The target is the putative HNH nuclease YajD.

Target sequence: MPIFIQRAQYLRGELMPIYKRCSRCGKRIQTGSRCPCQKERHREYDRYSRDNKSKKFYDSAEWQRIRENVLDMDQYIDVYMYMTEGVVIRADTVHHVIPLRDDWNKRNDPDNLMSLNHDTHSKIEQIYKTDKGKIQIELQKMLNEYRELVRQGAV

Starting binder sequence: DFAEEALKKLKKKAKKALKKIDKSDEDDEDKLKNKYKALNKDLKELKKEFKKKNGSKKDILKAQAILVNAYRKSLQ

Predicted complex (target, then binder):
């Protein structure tokens, strides 16, 4: 029965694995096997592609127009601080409630876009690291309530 | 509404404060800073009145929105 799992060559009458060095990382690997460093290079390329895609999006003229429209819609008020603390702080950034990496199709959807001050945005980003699902639900509810207040002319 | 008289006084006070800030010799950045400061001071006073009377969160948000609206054009 042929051996199917490993590439091998006979040495001194015995079937023994043959090893080679990966030309990129130098790690010894069995011939015919894929080096683990190739998996890491795929991860690095995927991160680079996402970062580049995001950079192009944030630099786009379409995003700048949407961002200005959302800030105007929210009256240049930090929605989070207004709804939670009752204080008015000028908004200077627009937060994606569902991040770009989680749903690219919502990148320009005003219902996914919330005006914040940069300090508030930083604090919320930390919460996303530990409690993402819950904070997303709370922010969406808060945004909807705020925009209803604005629509009624109460802000 | 039980806080309606306090809100009416705060709106009138806000109008006077905004006129004073606009006439000051400060540059536009300092005028804007002082308008935010005046608004947040009035919001704090409004929140104190609602806490004394155990006002609901919905009622305080409505009263806050009315007070913010009095400042809105000046903050743009």
């Amino acid at each position: 029965m042929p051996i199917f799992i490993q590439r091998a060559q006979y040495l001194r009458g015995e079937l023994m694995p043959i090893y080679k060095r990966c030309s990129r990382c130098g790690k010894r690997i069995q011939t015919g096997s894929r080096c683990p460093c190739q998996k890491e290079r795929h991860r690095e390329y995927d991160r680079y592609s996402r970062d580049n895609k995001s950079k192009k999006f944030y630099d786009s003229a379409e995003w700048q127009r949407i961002r200005e429209n959302v800030l105007d819609m929210d009256q240049y008020i930090d929605v989070y601080m207004y709804m939670t603390e009752g204080v008015v702080i000028r908004a200077d950034t627009v937060h994606h409630v569902i991040p770009l990496r989680d749903d690219w199709n919502k990148r320009n959807d005003p219902d996914n876009l919330m005006s914040l001050n940069h300090d508030t945005h930083s604090k919320i980003e930390q919460i996303y690291k530990t409690d993402k699902g819950k904070i997303q639900i709370e922010l969406q509810k808060m945004l909807n309530e705020y925009r209803e207040l604005v629509r009624q002319g109460a802000v | 509404d039980f806080a309606e008289e306090a809100l009416k006084k705060l709106k009138k006070k806000a109008k006077k404060a905004l006129k004073k800030i606009d006439k000051s010799d400060e540059d536009d950045e300092d005028k804007l800073k002082n308008k935010y400061k005046a608004l947040n001071k009035d919001l704090k006073e409004l929140k104190k009145e609602f806490k004394k009377k155990n006002g609901s969160k919905k009622d305080i948000l409505k009263a806050q929105a009315i007070l913010v609206n009095a400042y809105r054009k000046s903050l743009q």

Every structure and outcome here is predicted, and none rests on a binding measurement.

## Variant 1

The isoleucine 66 to valine variant, modelled with the target, seemingly binds about as well as the starting design, which remains the incumbent. Ile66, in the binder's helix 3, has no lasting target contact, and valine only grazes target Ala154.

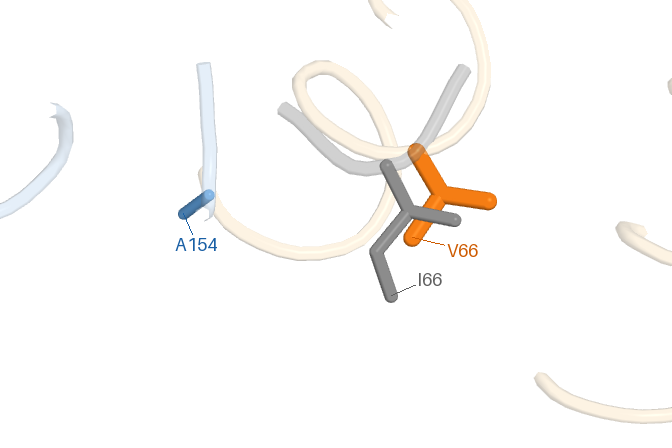
Isoleucine 66 to valine beside Ala154, with the old side chain gray, the new one orange and the target residue blue. In every panel, a dashed line is a polar contact in that particular model; the description keeps to bonds found in a majority of the models.

## Variant 2

After tyrosine 36 to glutamine, lysine 47 to histidine, alanine 65 to valine and valine 68 to proline, predicted binding is far looser. The original residues reach target Tyr82, Glu85, Val88 and Arg90; the variant cannot be reliably placed. Proline may disrupt helix 3, but its effect is not isolated.

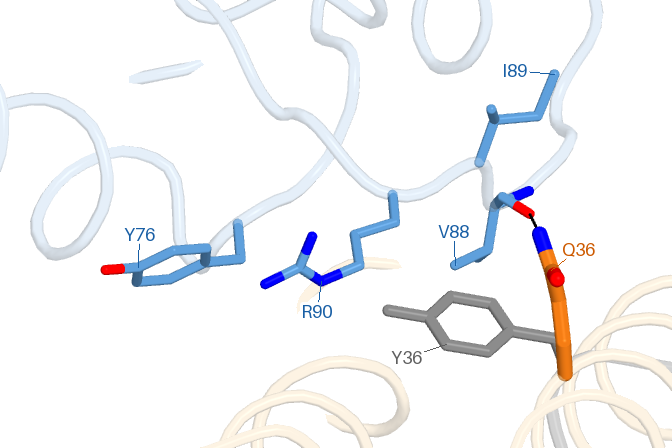
Tyrosine 36 to glutamine, with target Tyr76, Val88, Ile89 and Arg90.

## Variant 3

Our model estimates that leucine 39 to tyrosine, lysine 47 to alanine, glutamine 64 to histidine and valine 68 to phenylalanine together greatly diminish binding. No dependable complex emerges. The new rings may crowd target Val88, where Leu39 rests, and Tyr82, where Gln64 and Val68 rest.

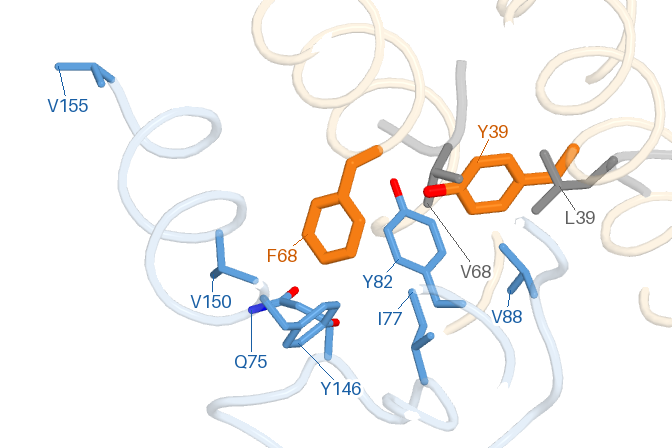
Valine 68 to phenylalanine and leucine 39 to tyrosine, with target residues including Ile77, Tyr82 and Val88.

## Variant 4

Combining leucine 39 to isoleucine, lysine 47 to asparagine, leucine 61 to tyrosine and arginine 72 to asparagine is expected to give much weaker binding than the incumbent. Contacts with target Val88, Glu85, Met83 and Gln75, respectively, give way to an uncertain arrangement that singles out no substitution.

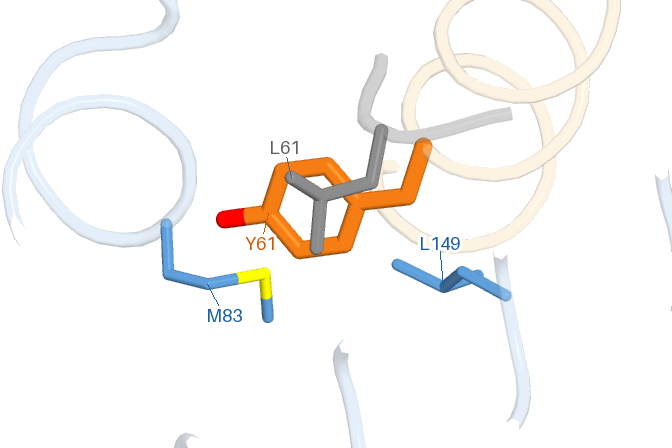
Leucine 61 to tyrosine, with target Met83 and Leu149.

## Variant 5

The modelled tyrosine 36 to asparagine variant is seemingly a far weaker binder. Tyr36, in helix 2, lies against target Val88 and Arg90. With asparagine the binder finds no clear position, probably because a short amide cannot replace the ring's broad surface.

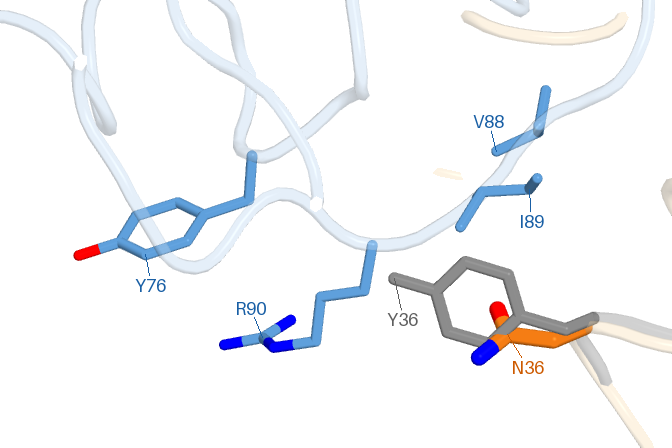
Tyrosine 36 to asparagine, superimposed on the incumbent's pose, with target Tyr76, Val88, Ile89 and Arg90.

## Variant 6

After leucine 43 to asparagine, the binder is predicted to hold much more loosely. Leu43, in helix 2, also covers target Val88, and the variant's placement is unreliable. An amide presumably pays to shed water there and gains little from a hydrocarbon neighbour.

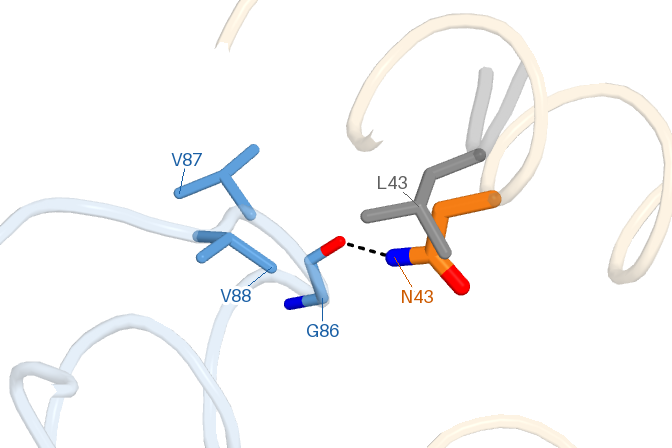
Leucine 43 to asparagine, with target Gly86, Val87 and Val88.

## Variant 7

Our model estimates that asparagine 40 to aspartate sharply diminishes binding. Asn40, in helix 2, hydrogen-bonds to the backbone of target Val88, whereas aspartate yields no convincing complex. The two are similar in shape, so the lost donor group or the added negative charge is the likely cause.

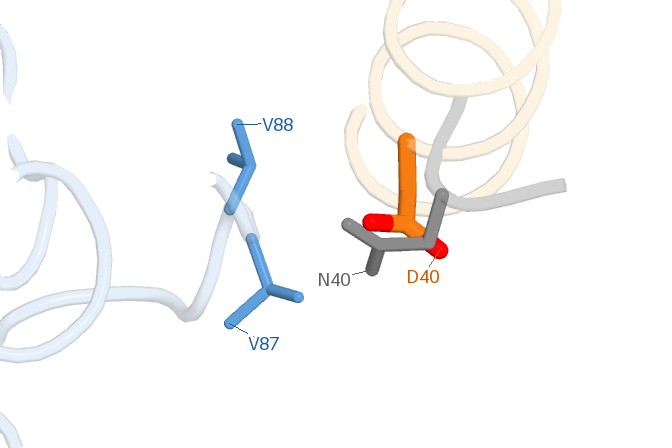
Asparagine 40 to aspartate, with target Val87 and Val88.

## Variant 8

The variant with tyrosine 36 to proline, lysine 47 to asparagine, valine 68 to leucine and arginine 72 to phenylalanine is expected to bind far more weakly than the incumbent. Its contacts cannot be assigned. Proline removes the ring lying on target Val88 and Arg90 and may distort helix 2, though the other substitutions could contribute.

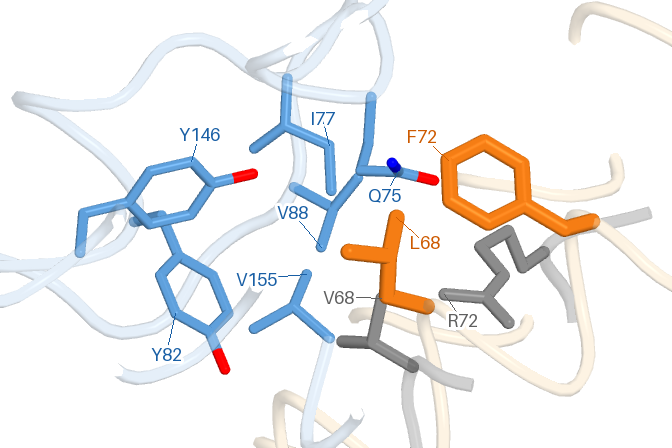
Valine 68 to leucine and arginine 72 to phenylalanine, superimposed on the incumbent's pose, with target residues including Gln75, Ile77 and Tyr82.

## Variant 9

Modelled in the complex, the valine 68 to tryptophan variant appears to be a weaker binder. This helix 3 position exchanges target Tyr82 for Ile77, Val88 and Val155, while the backbone of binder Leu75 loses its hydrogen bond to target Arg90. The bulky indole may reach new partners at the expense of overall fit.

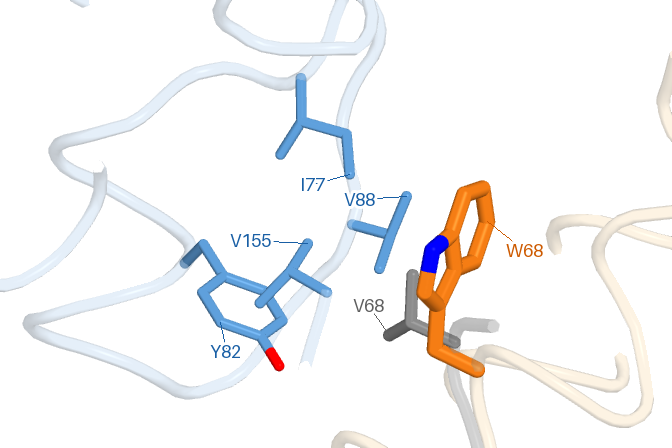
Valine 68 to tryptophan, with target Ile77, Tyr82, Val88 and Val155.

## Variant 10

After glutamine 64 to glycine, predicted binding is far tighter, and this variant becomes the incumbent. Gln64, in helix 3, presses against target Tyr82, which glycine only brushes. Elsewhere, binder Tyr36 gains a hydrogen bond to the backbone of target Tyr76 and contact with Ile89. Binder Glu29 forms a salt bridge with target Arg90, which loses its bond to binder Leu75. Removing the side chain plausibly lets the whole binder settle more favorably.

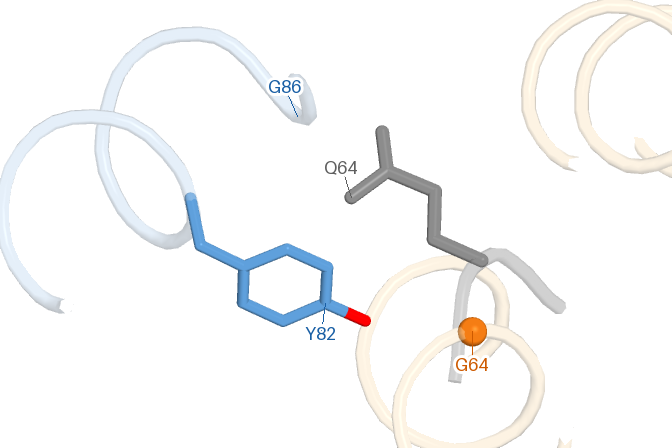
Glutamine 64 to glycine, with target Tyr82 and Gly86.

## Variant 11

Our model estimates that lysine 57 to arginine leaves binding essentially unchanged, so it is not kept. Lys57, in helix 3, skims target Met83 and Thr84; arginine hydrogen-bonds to the Met83 backbone and forms a salt bridge with target Glu145. Ordering and desolvating a flexible side chain may cancel those gains.

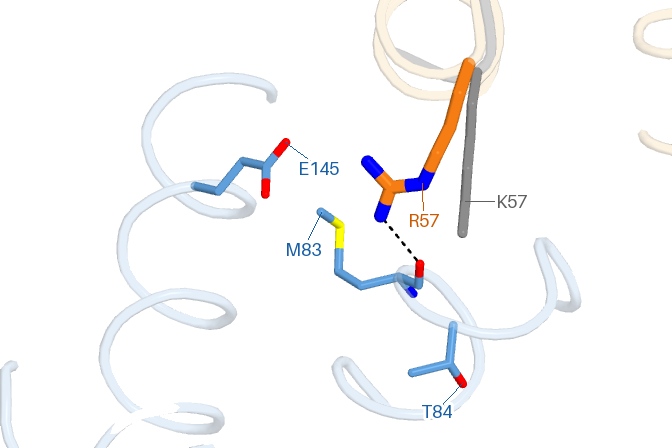
Lysine 57 to arginine, with target Met83, Thr84 and Glu145.

## Variant 12

The lysine 47 to alanine variant is expected to bind on par with the incumbent, which stands. Lys47, in helix 2, now touches target Gly86 and hydrogen-bonds to its backbone. Alanine does neither, and binder Arg72 loses its packing against target Asp72, suggesting that these contacts contribute little.

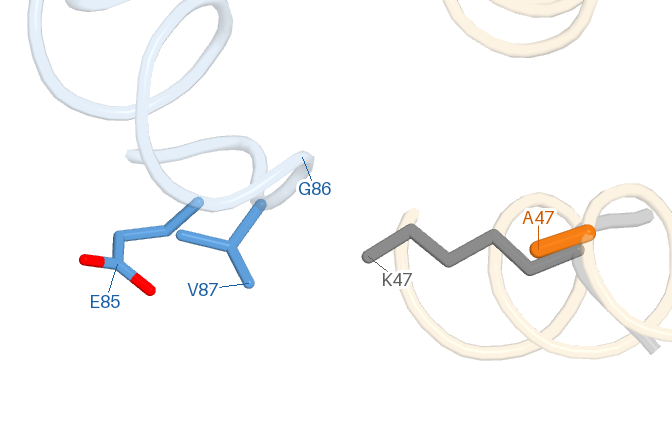
Lysine 47 to alanine, with target Glu85, Gly86 and Val87.

## Variant 13

With glutamate 29 to aspartate, lysine 47 to leucine, lysine 57 to arginine and arginine 72 to serine, the modelled binder is seemingly weaker. Asp29 loses the salt bridge to target Arg90, and Ser72 loses both salt bridge and hydrogen bond to target Asp72. Binder Lys62 and Gln76 also shed contacts. Since positions 47 and 57 tolerate single substitutions, suspicion falls on the shortened side chains at 29 and 72.

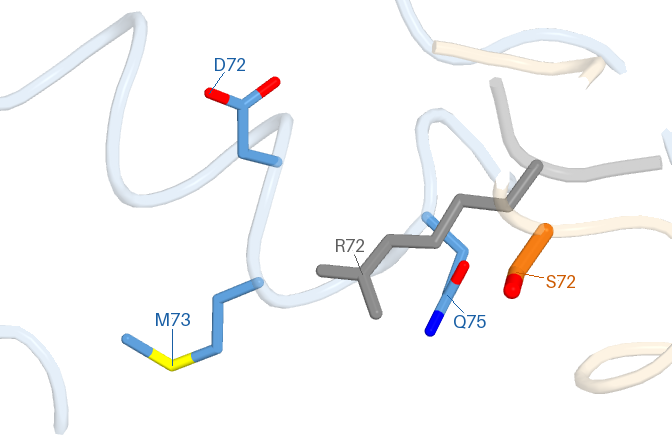
Arginine 72 to serine, with target Asp72, Met73 and Gln75.

## Variant 14

After leucine 39 to alanine, leucine 43 to threonine, alanine 65 to leucine and tyrosine 71 to leucine, predicted binding is tighter, and all four pass into the new incumbent. Ala65, in helix 3, offers only a backbone hydrogen bond to target Tyr82. Leu65 keeps it, adds another to target Gln75, and nestles among Tyr82, Tyr146, Leu149 and Val150. Covering this hydrophobic patch may explain the gain, although no variant isolates it.

Ala39 nearly lets go of target Val88, but Thr43 stays against it, perhaps through the methyl group that asparagine lacks. Position 71 remains off the interface, and binder Glu29 and Lys47 lose their bonds to the target.

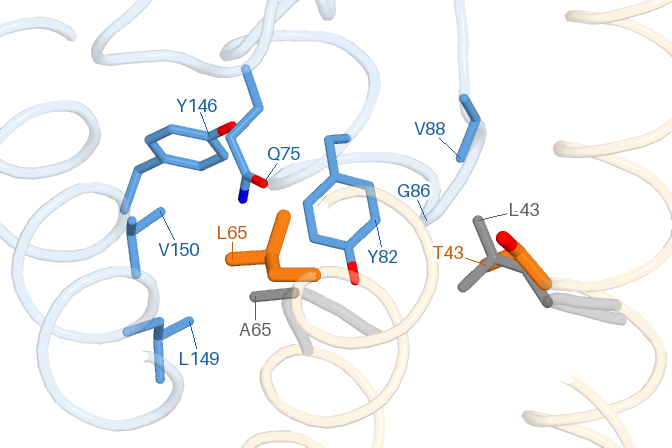
Alanine 65 to leucine and leucine 43 to threonine, with target residues including Tyr82, Val88, Tyr146, Leu149 and Val150.

## Variant 15

Our model estimates that alanine 6 to valine, tyrosine 36 to phenylalanine, lysine 62 to leucine and asparagine 69 to lysine together greatly reduce binding. Phe36 loses the hydrogen bond to target Tyr76, and Leu62 the one to target Gln152. Position 69 trades a bond with target Gln75 for one with Gly153, while position 6 stays out of contact. The lost bonds may outweigh the gains, which include binder Glu29's restored salt bridge.

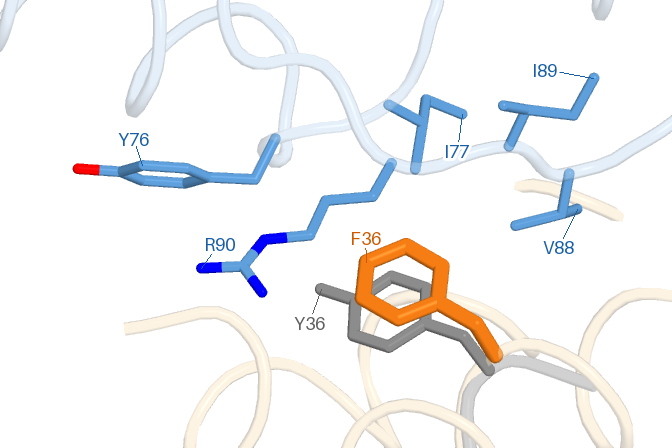
Tyrosine 36 to phenylalanine, with the incumbent superimposed on the variant's pose, near target Tyr76, Val88, Ile89 and Arg90.

## Variant 16

The leucine 18 to asparagine variant is expected to bind more weakly than the incumbent. Neither side chain, in helix 1, holds a target contact, so direct interactions do not explain this. Binder Ile66, Asn69 and Arg72 each lose one, hinting that asparagine disturbs the packing that supports helix 3.

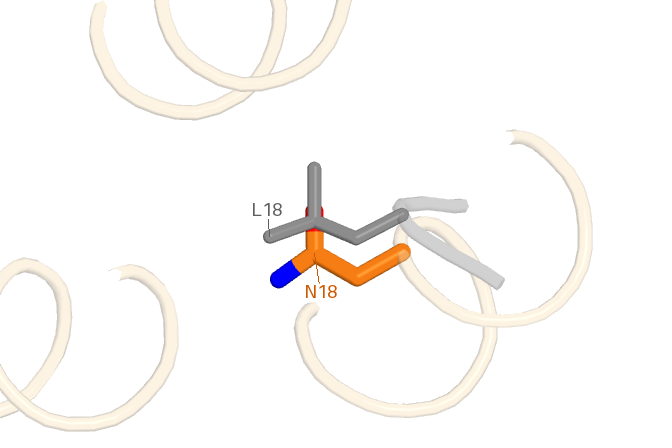
Leucine 18 to asparagine, with no target residue near enough to draw.

## Variant 17

The tyrosine 36 to phenylalanine variant, modelled with the target, is seemingly a much weaker binder. The ring lies against target Tyr76, Ile89 and Arg90, but leaves Val88 and cannot hydrogen-bond to the Tyr76 backbone. New bonds from binder Lys47 and Lys57 do not compensate. Only a hydroxyl is removed, so its bond appears central, and its loss could suffice to explain variant 15.

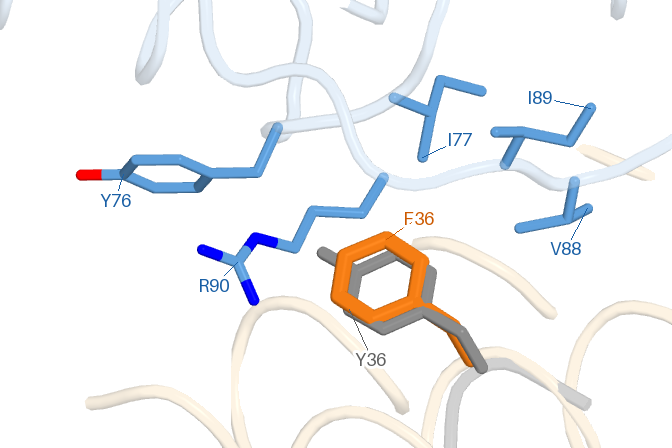
Tyrosine 36 to phenylalanine, with target Tyr76, Ile77, Val88, Ile89 and Arg90.

## Variant 18

After lysine 58 to glutamine, leucine 61 to threonine, lysine 62 to methionine and arginine 72 to lysine, predicted binding is far looser. In the incumbent, these helix 3 residues cover target Tyr82, Met83 and Leu149 and bond to Gln152 and Asp72. The variant has no trustworthy placement, perhaps because nonpolar packing and polar anchoring suffer together.

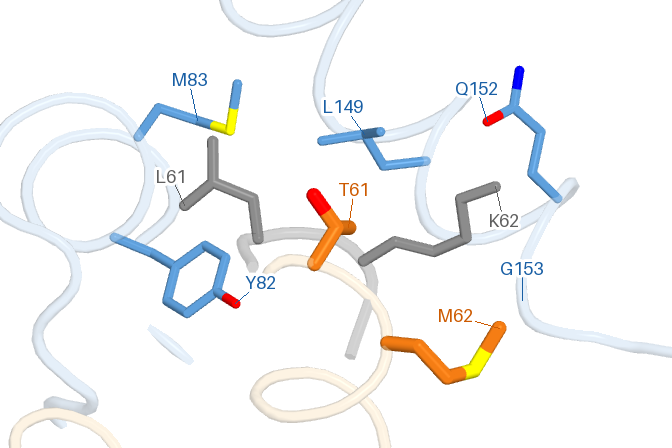
Leucine 61 to threonine and lysine 62 to methionine, superimposed on the incumbent's pose, with target Tyr82, Met83, Leu149, Gln152 and Gly153.

## The resulting design

The best design is variant 14, predicted to bind far more strongly than the start, with a confidently modelled interface. It carries Ala39, Thr43, Gly64, Leu65 and Leu71.

Final binder sequence: DFAEEALKKLKKKAKKALKKIDKSDEDDEDKLKNKYKAANKDTKELKKEFKKKNGSKKDILKAGLILVNALRKSLQ

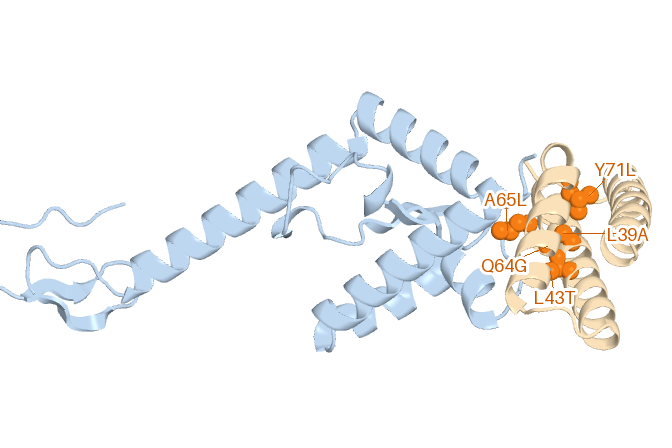
The final complex, with the target pale blue, the binder pale orange and side chains that differ from the start as orange spheres.

The predictions favor a binder that grips YajD with two helices. On helix 2 they call for tyrosine at 36 and asparagine at 40, hydrogen-bonding to the backbones of target Tyr76 and Val88, and some nonpolar surface at 43 against Val88. On helix 3 they favor glycine at 64, beside target Tyr82, and a compact valine at 68. Evidence from combined substitutions also supports leucines at 61 and 65, against the target patch around Tyr82 and Leu149, with Lys62 reaching target Gln152 and Arg72 pairing with target Asp72.

The predictions disfavor losing the hydroxyl or ring at binder position 36, aspartate at 40, asparagine at 43 or 18, and tryptophan at 68. Extra polar contacts from positions 47 and 57 appear to offer little.